# A nanobody against a DUF559 domain-containing protein

The target is a DUF559 domain-containing protein from Pseudonocardiaceae.

Target sequence: MVDACRRLSRRIRLTTAHWNVTLASADGVIIGRPDAWYDDVGLAWEIDSRAFHYGPRDYERTLARNSRYAAAGILVVQTLPARLRDNPEAVAAELEKAHRAAAARPRPPVRIVEGS

Starting nanobody, numbered sequentially along the chain: QVQLVESGGGLVQAGGSLRLSCAASGFTSSVWRMEWYRQAPGKEREGIAGITSGGHGTRYADSVKGRFTISRDNAKNTVYLQMNSLKPEDTAVYYCNVWARLESGTSDGYWGQGTQVTVSA

Predicted complex (target, then binder):
């Protein structure tokens, strides 16, 4: 999955993504650890399998994470693994649009922490 | 660590032009975002232009669109703001803000000290 995501990221004209990094607010509060992070514009890419979010705890955790992203000003793209496998060109187009939208705003004060 | 050197400010007559520079150093990533902000006396700091190191995703506030142009020189880690058709309302201290990943693997935003731009009527 990560290898497919990396190959896709290289095929499109975006900056290099940071993989599995931990994010915090300016105040040091941990926000989350997205699959991919575009640090230049504040865009998170989550490759979510809804087939594996069947349990209520997993779903609640995803909702809480997304709320933290929204509160921090992070744009989020969520992609099903099957869509990435079956139609990578559409996923690339979605990521490019989101990156442009994120770039059109002031960057949120969100930093990479842990993993240094 | 990260250092920002702003330059190019000064006094200019309305209708004139200035070019601001922000040279950044002290980070190793080729991926960064730079924004220009300004703050007039008694007003809040306003973000006016932004650019990424890839050149993709430039941004302009409505108040400066068509008059200001942001550009970059990645070899020098320097970003420029070309300001044309200046108005007295553009009088402010102009700041650059750079967001970049450090050698440690963390990322943060850094501010310059500011450069004064004064536009006389």
């Amino acid at each position: 999955m990560v290898d497919a995501c990396r190959r896709l990221s290289r095929r499109i004209r975006l900056t290099t993504a940071h993989w599995n990094v931990t994010l915090a607010s300016a105040d040091g509060v941990i926000i989350g650890r997205p699959d991919a992070w575009y640090d230049d514009v504040g865009l998170a890419w989550e490759i979510d399998s809804r087939a594996f979010h069947y349990g209520p705890r997993d779903y609640e955790r995803t909702l809480a994470r997304n709320s933290r992203y929204a509160a921090a000003g992070i744009l989020v793209v969520q992609t099903l693994p099957a869509r990435l496998r079956d139609n990578p060109e559409a996923v690339a187009a979605e990521l490019e649009k989101a990156h442009r939208a994120a770039a059109a705003r002031p960057r949120p004060p969100v930093r990479i922490v842990e993993g240094s | 660590q990260v250092q920002l050197v702003e330059s190019g400010g000064g006094l200019v007559q309305a209708g004139g032009s200035l070019r601001l520079s922000c040279a950044a150093s002290g980070f190793t990533s080729s991926v960064w975002r730079m924004e220009w902000y300004r703050q007039a006396p008694g007003k809040e700091r306003e973000g006016i232009a932004g650019i990424t190191s890839g050149g993709h995703g430039t941004r302009y506030a409505d108040s400066v669109k068509g008059r200001f142009t942001i550009s970059r020189d990645n070899a020098k880690n320097t970003v420029y703001l070309q300001m044309n058709s200046l108005k007295p309302e553009d009088t402010a201290v102009y700041y650059c803000n750079v967001w970049a990943r450090l050698e440690s693997g963390t990322s943060d935003g850094y501010w310059g000290q500011g450069t004064q731009v004064t536009v006389s009527a």

All structures and effects on binding described here are computed, not measured.

## Trial 1: W99A

Binder W99, in CDR3, lies against target R107, P109, V110 and R111. If it were cut back to alanine, binding would probably be severely compromised. The variant has no reliably modelled position on the target, which suggests that the broad indole ring serves as an anchor. The starting design remains the parent sequence.

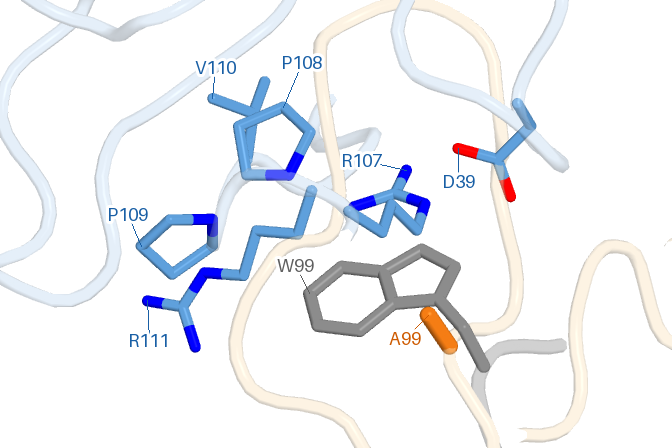
W99A overlaid on the earlier pose near target R107 and P109–R111, with the old side chain gray, the new one orange and target residues blue. In every panel, a dashed line is a polar contact in that particular model; the discussion ignores those that don't recur across predictions.

## Trial 2: G54N

Binder G54, in CDR2, only grazes target T15. Set against the parent sequence, the G54N variant is predicted to bind tighter, and the edit is kept. The asparagine brushes target R13, L14 and T15. Binder S53 gains hydrogen bonds to target D40, while binder V31 loosens from T15 and D40. The benefit may come partly from this reseating of CDR2.

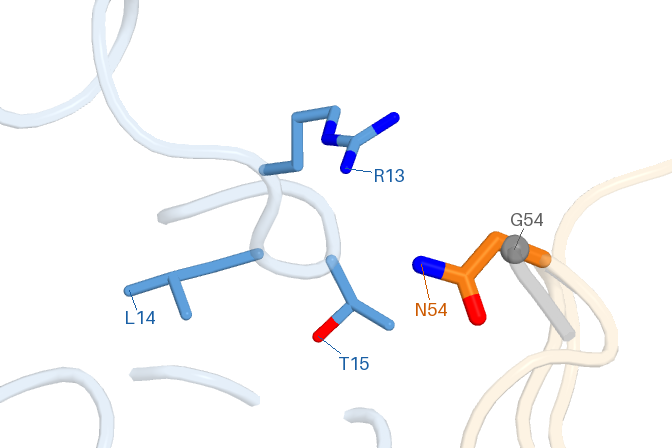
G54N beside target R13, L14 and T15.

## Trial 3: V31G

Binder V31, in CDR1, now has slight contact with target T16 and D40. Replacing it with glycine seems to help predicted binding, and the edit joins the parent sequence.

Glycine makes no steady contact, but other residues shift. Binder R33 forms a salt bridge with target D40, binder N54 hydrogen-bonds to the target I12 backbone, and binder W99 to target D39. Contacts with target A103, R107 and P109 are lost in exchange. Removing a branched side chain may let the loops settle more comfortably.

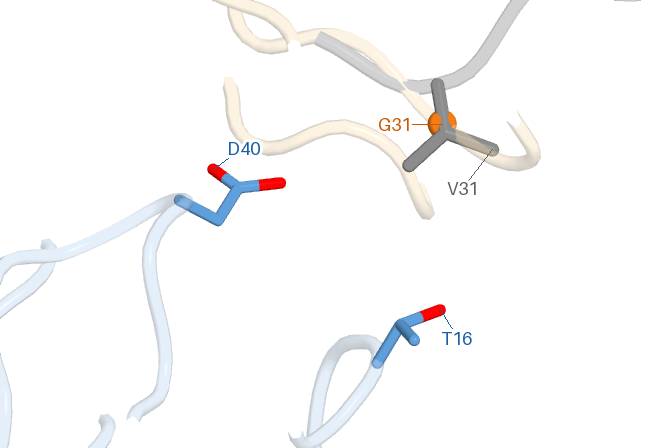
V31G near target T16 and D40.

## Trial 4: T52V and D108N

Binder T52, in CDR2, skims target T15, D40, V41 and A103, while binder D108, in CDR3, forms a salt bridge with target R111. With both edits, predicted affinity improves on the parent sequence, and both are carried forward.

Valine, which has a methyl in place of threonine's hydroxyl, rests against target T15 and D40, and N108 holds R111 by a hydrogen bond. Binder N54 settles onto T15, and the binder H56 backbone bonds to target R100, although the R33 salt bridge and S53 hydrogen bonds to D40 disappear. Closer CDR2 packing is a plausible cause, but this trial cannot separate the edits.

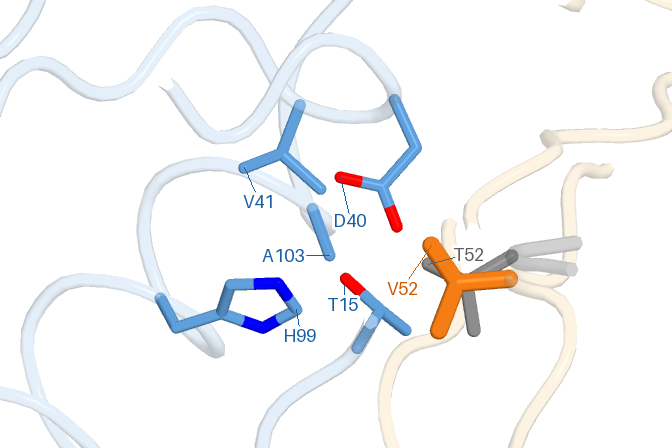
T52V among target T15, D40, V41 and A103.

## Trial 5: S30D

Binder S30, in CDR1, hydrogen-bonds to target T16. Bearing aspartate here, the binder is expected to bind with about the same strength, so the parent sequence stands. D30 keeps the bond and adds some packing. Binder N54 gains bonds to the target backbone as binder H56 loses its own. Either small polar residue appears to satisfy T16.

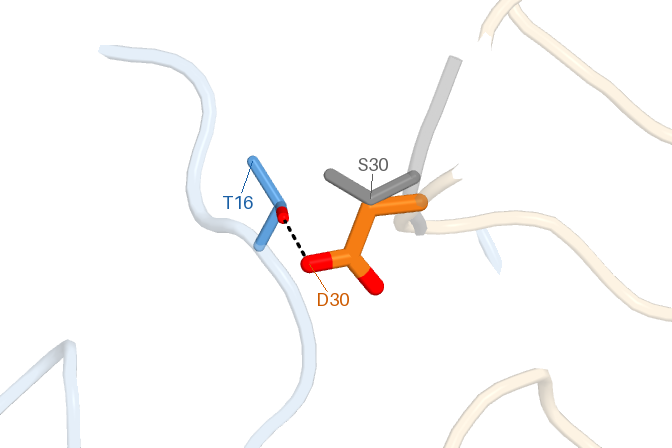
S30D next to target T16.

## Trial 6: G31S

Binder G31 sits at the fringe of target T15, T16 and D40. G31S leaves the modelled binder about as potent at binding as before, and is not adopted. Serine touches T16 and hydrogen-bonds to its backbone. There is apparently room for a small side chain, though the new bond may only repay the cost of displacing water.

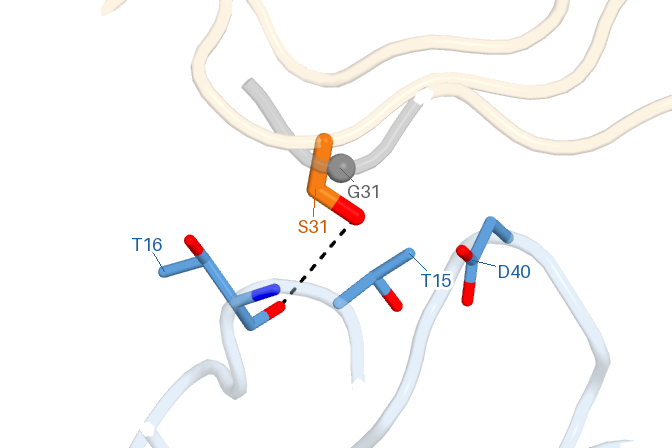
G31S near target T15, T16 and D40.

## Trial 7: T106I

Binder T106, in CDR3, rests along target I112, V113 and E114. Were it changed to isoleucine, binding would probably suffer, so threonine stays. I106 keeps V113 and E114 but loses I112, and binder W99 no longer packs against target D39. The larger, nonpolar side chain may nudge CDR3 out of its close fit.

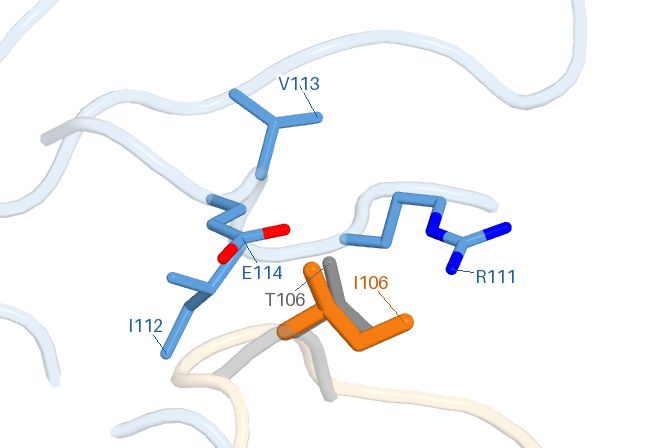
T106I alongside target I112, V113 and E114.

## Trial 8: R101Q

Binder R101, in CDR3, hydrogen-bonds to target H18 and lies against both H18 and I112. The R101Q variant is predicted to bind far more weakly than the parent sequence and is set aside. Glutamine preserves the H18 contacts but misses I112, and binder V52 slips off target T15. A hydrogen bond to H18 is apparently not enough: arginine's reach, and perhaps its charge, also matter.

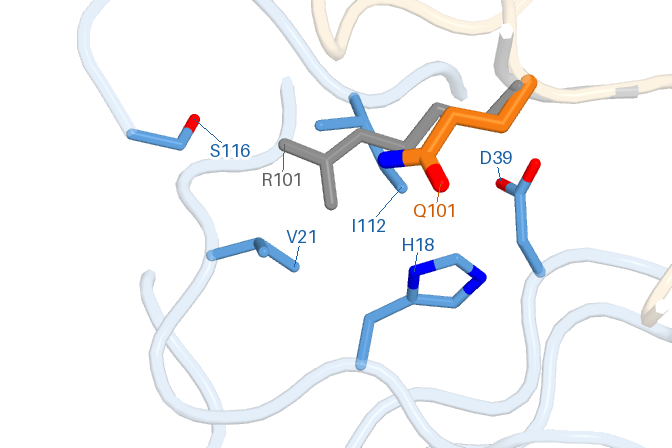
R101Q with target H18, D39 and I112.

## Trial 9: S107A

Binder S107, in CDR3, uses its side chain to hydrogen-bond to target D39 and the I112 backbone, while its own backbone bonds to target R111 and I112. The change to alanine seems to hurt predicted binding badly and is dropped. No dependable binding arrangement emerges. Since alanine lacks only the hydroxyl, that group probably fastens CDR3 to the target's strand.

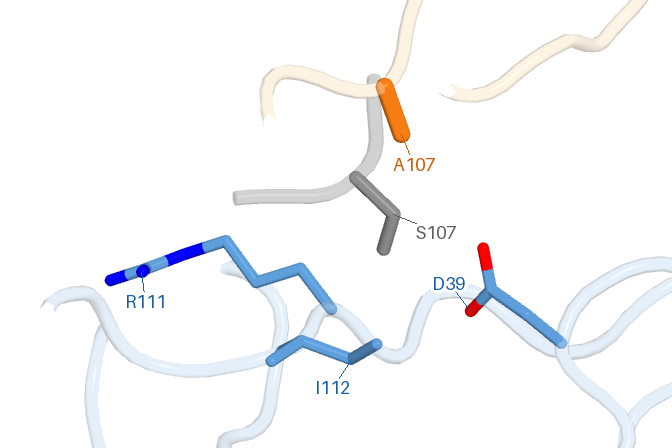
S107A beside target D39, R111 and I112.

## Trial 10: W99E and S107H

Binder W99 now hydrogen-bonds to target D39 and leans on D39, R107 and R111, while binder S107 links D39 to the R111–I112 strand. With glutamate and histidine in their places, predicted affinity declines steeply, and neither edit is kept.

The variant's placement is uncertain. Glutamate would bring negative charge near D39, and histidine would put a ring where a hydroxyl fits. Either could be responsible.

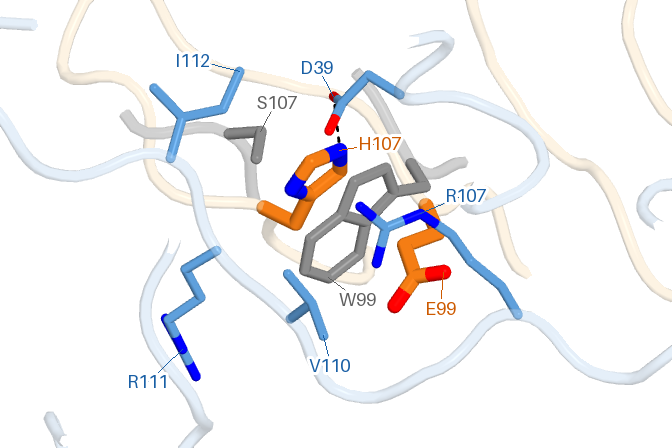
W99E and S107H with target D39, R107, R111 and I112.

## Trial 11: S53T

Binder S53, in CDR2, makes only glancing contact with target T15. With threonine here, the binder is predicted to bind much less strongly, so serine remains. T53 lightly touches T15 and D40, and binder W99 trades its packing on target D39 for V110. The added methyl might strain the loop, but these small contact changes do not explain so large a loss.

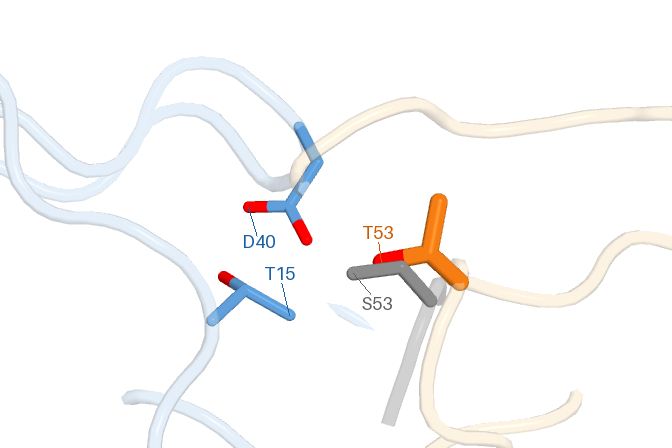
S53T near target T15 and D40.

## Trial 12: G31Y and N108L

Binder G31 borders target T15, T16 and D40, and binder N108 hydrogen-bonds to target R111. Together, G31Y and N108L render the modelled binder far less potent at binding, and both are discarded. The complex cannot be modelled with confidence. Tyrosine could crowd CDR1, and leucine's side chain cannot hydrogen-bond to R111, but their shares of the loss are unresolved.

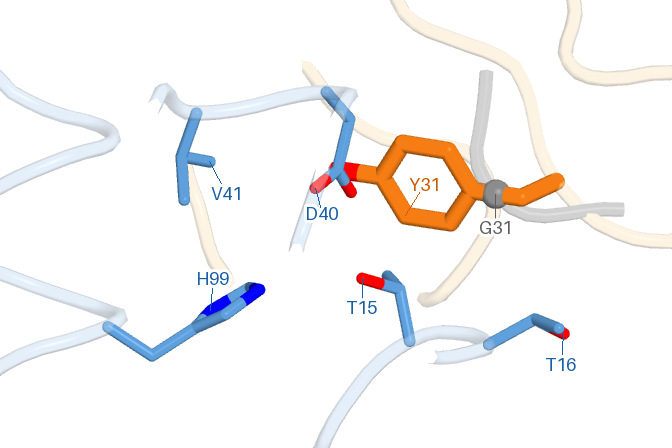
G31Y overlaid on the earlier pose, near target T15, T16 and D40.

## Trial 13: G31Y

Binder G31, with its faint contacts to target T15, T16 and D40, is now changed alone. If it became tyrosine, binding would probably be greatly impaired, so glycine stays. Y31 does lie against T16, yet the results with valine, glycine, serine and tyrosine together suggest that bulk is unwelcome here. G31Y could account for the previous trial's loss, leaving the effect of N108L unknown.

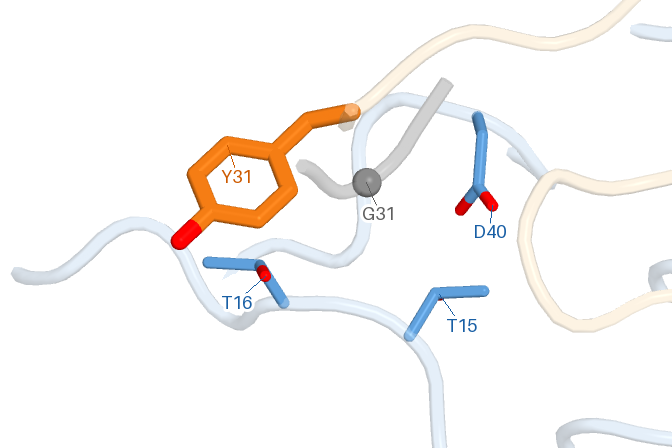
G31Y with target T15, T16 and D40.

## Trial 14: N54G

Binder N54 sits against target T15, and this edit restores the original glycine. The variant is predicted to bind more weakly than the parent sequence, which keeps its asparagine. G54 only grazes target T15 and H99. Binder V52 loses its packing on T15, binder H56 its bond to target R100, and binder W99 its packing on target D39. As in trial 2, asparagine seems to help seat other residues.

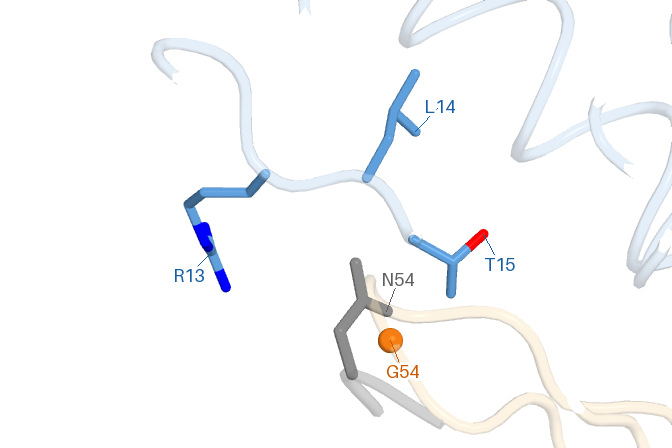
N54G beside target R13, L14 and T15.

## Trial 15: G31S and N108D

Binder G31 lies just within reach of target T15, T16 and D40, and binder N108 hydrogen-bonds to target R111. The paired edits seem to matter little for predicted binding, and the parent sequence is retained.

S31 again bonds to the T16 backbone and D108 restores the salt bridge, while binder H56 loses its bond to target R100 and binder W99 its packing on target D39. Because G31S alone is also neutral, charge at binder position 108 probably matters little. This points indirectly to T52V as the useful edit in trial 4.

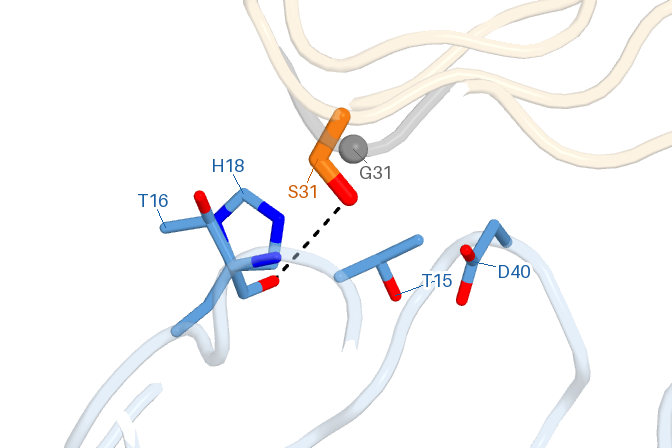
G31S near target T15, T16 and D40.

## Trial 16: S107I

Binder S107 is hydrogen-bonded to target D39, R111 and I112. With isoleucine in its place, predicted affinity falls far below that of the parent sequence, and the edit is rejected. The variant finds no well-defined position. Isoleucine lacks the hydroxyl, as alanine does, and its bulk may also obstruct backbone pairing with the target.

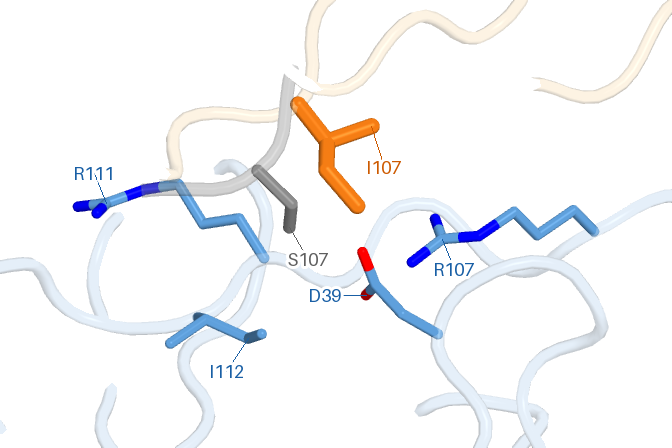
S107I with target D39, R111 and I112.

## The final design

The best design overall comes from trial 4 and carries V31G, T52V, G54N and D108N. Its interface is confidently modelled, and it is predicted to bind far better than the starting nanobody.

Final sequence: QVQLVESGGGLVQAGGSLRLSCAASGFTSSGWRMEWYRQAPGKEREGIAGIVSNGHGTRYADSVKGRFTISRDNAKNTVYLQMNSLKPEDTAVYYCNVWARLESGTSNGYWGQGTQVTVSA

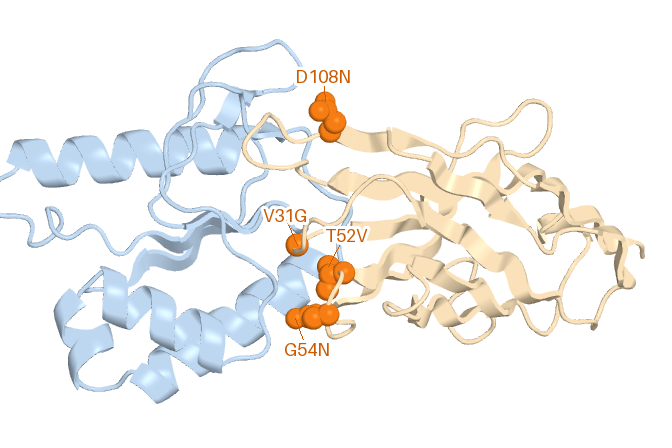
The final complex, with the target pale blue, the binder pale orange and side chains that differ from the start as orange spheres.

## What this target wants from a binder

The predictions favor a CDR3 fitted closely to target D39 and the V110–I112 strand. They call for tryptophan at binder position 99, a long arginine at 101 spanning target H18 and I112, and serine's small hydroxyl at 107. Threonine is preferred to isoleucine at 106, and either asparagine or aspartate at 108 can engage target R111.

Around target T15, T16 and D40, the favored binder has asparagine at 54, serine at 53 and probably valine at 52, with glycine or serine at 31 and serine or aspartate at 30. Binder R33 and R59 contact the target's A103–R107 stretch, but their importance is untested.

The changes to avoid, according to the predictions, are shortening binder W99 or R101, removing the S107 hydroxyl, returning position 54 to glycine, and adding bulk at 31, 53 or 106. An extra hydrogen bond or salt bridge does not by itself promise a gain, and the favored edits appear to work largely by improving how the loops sit together on the target.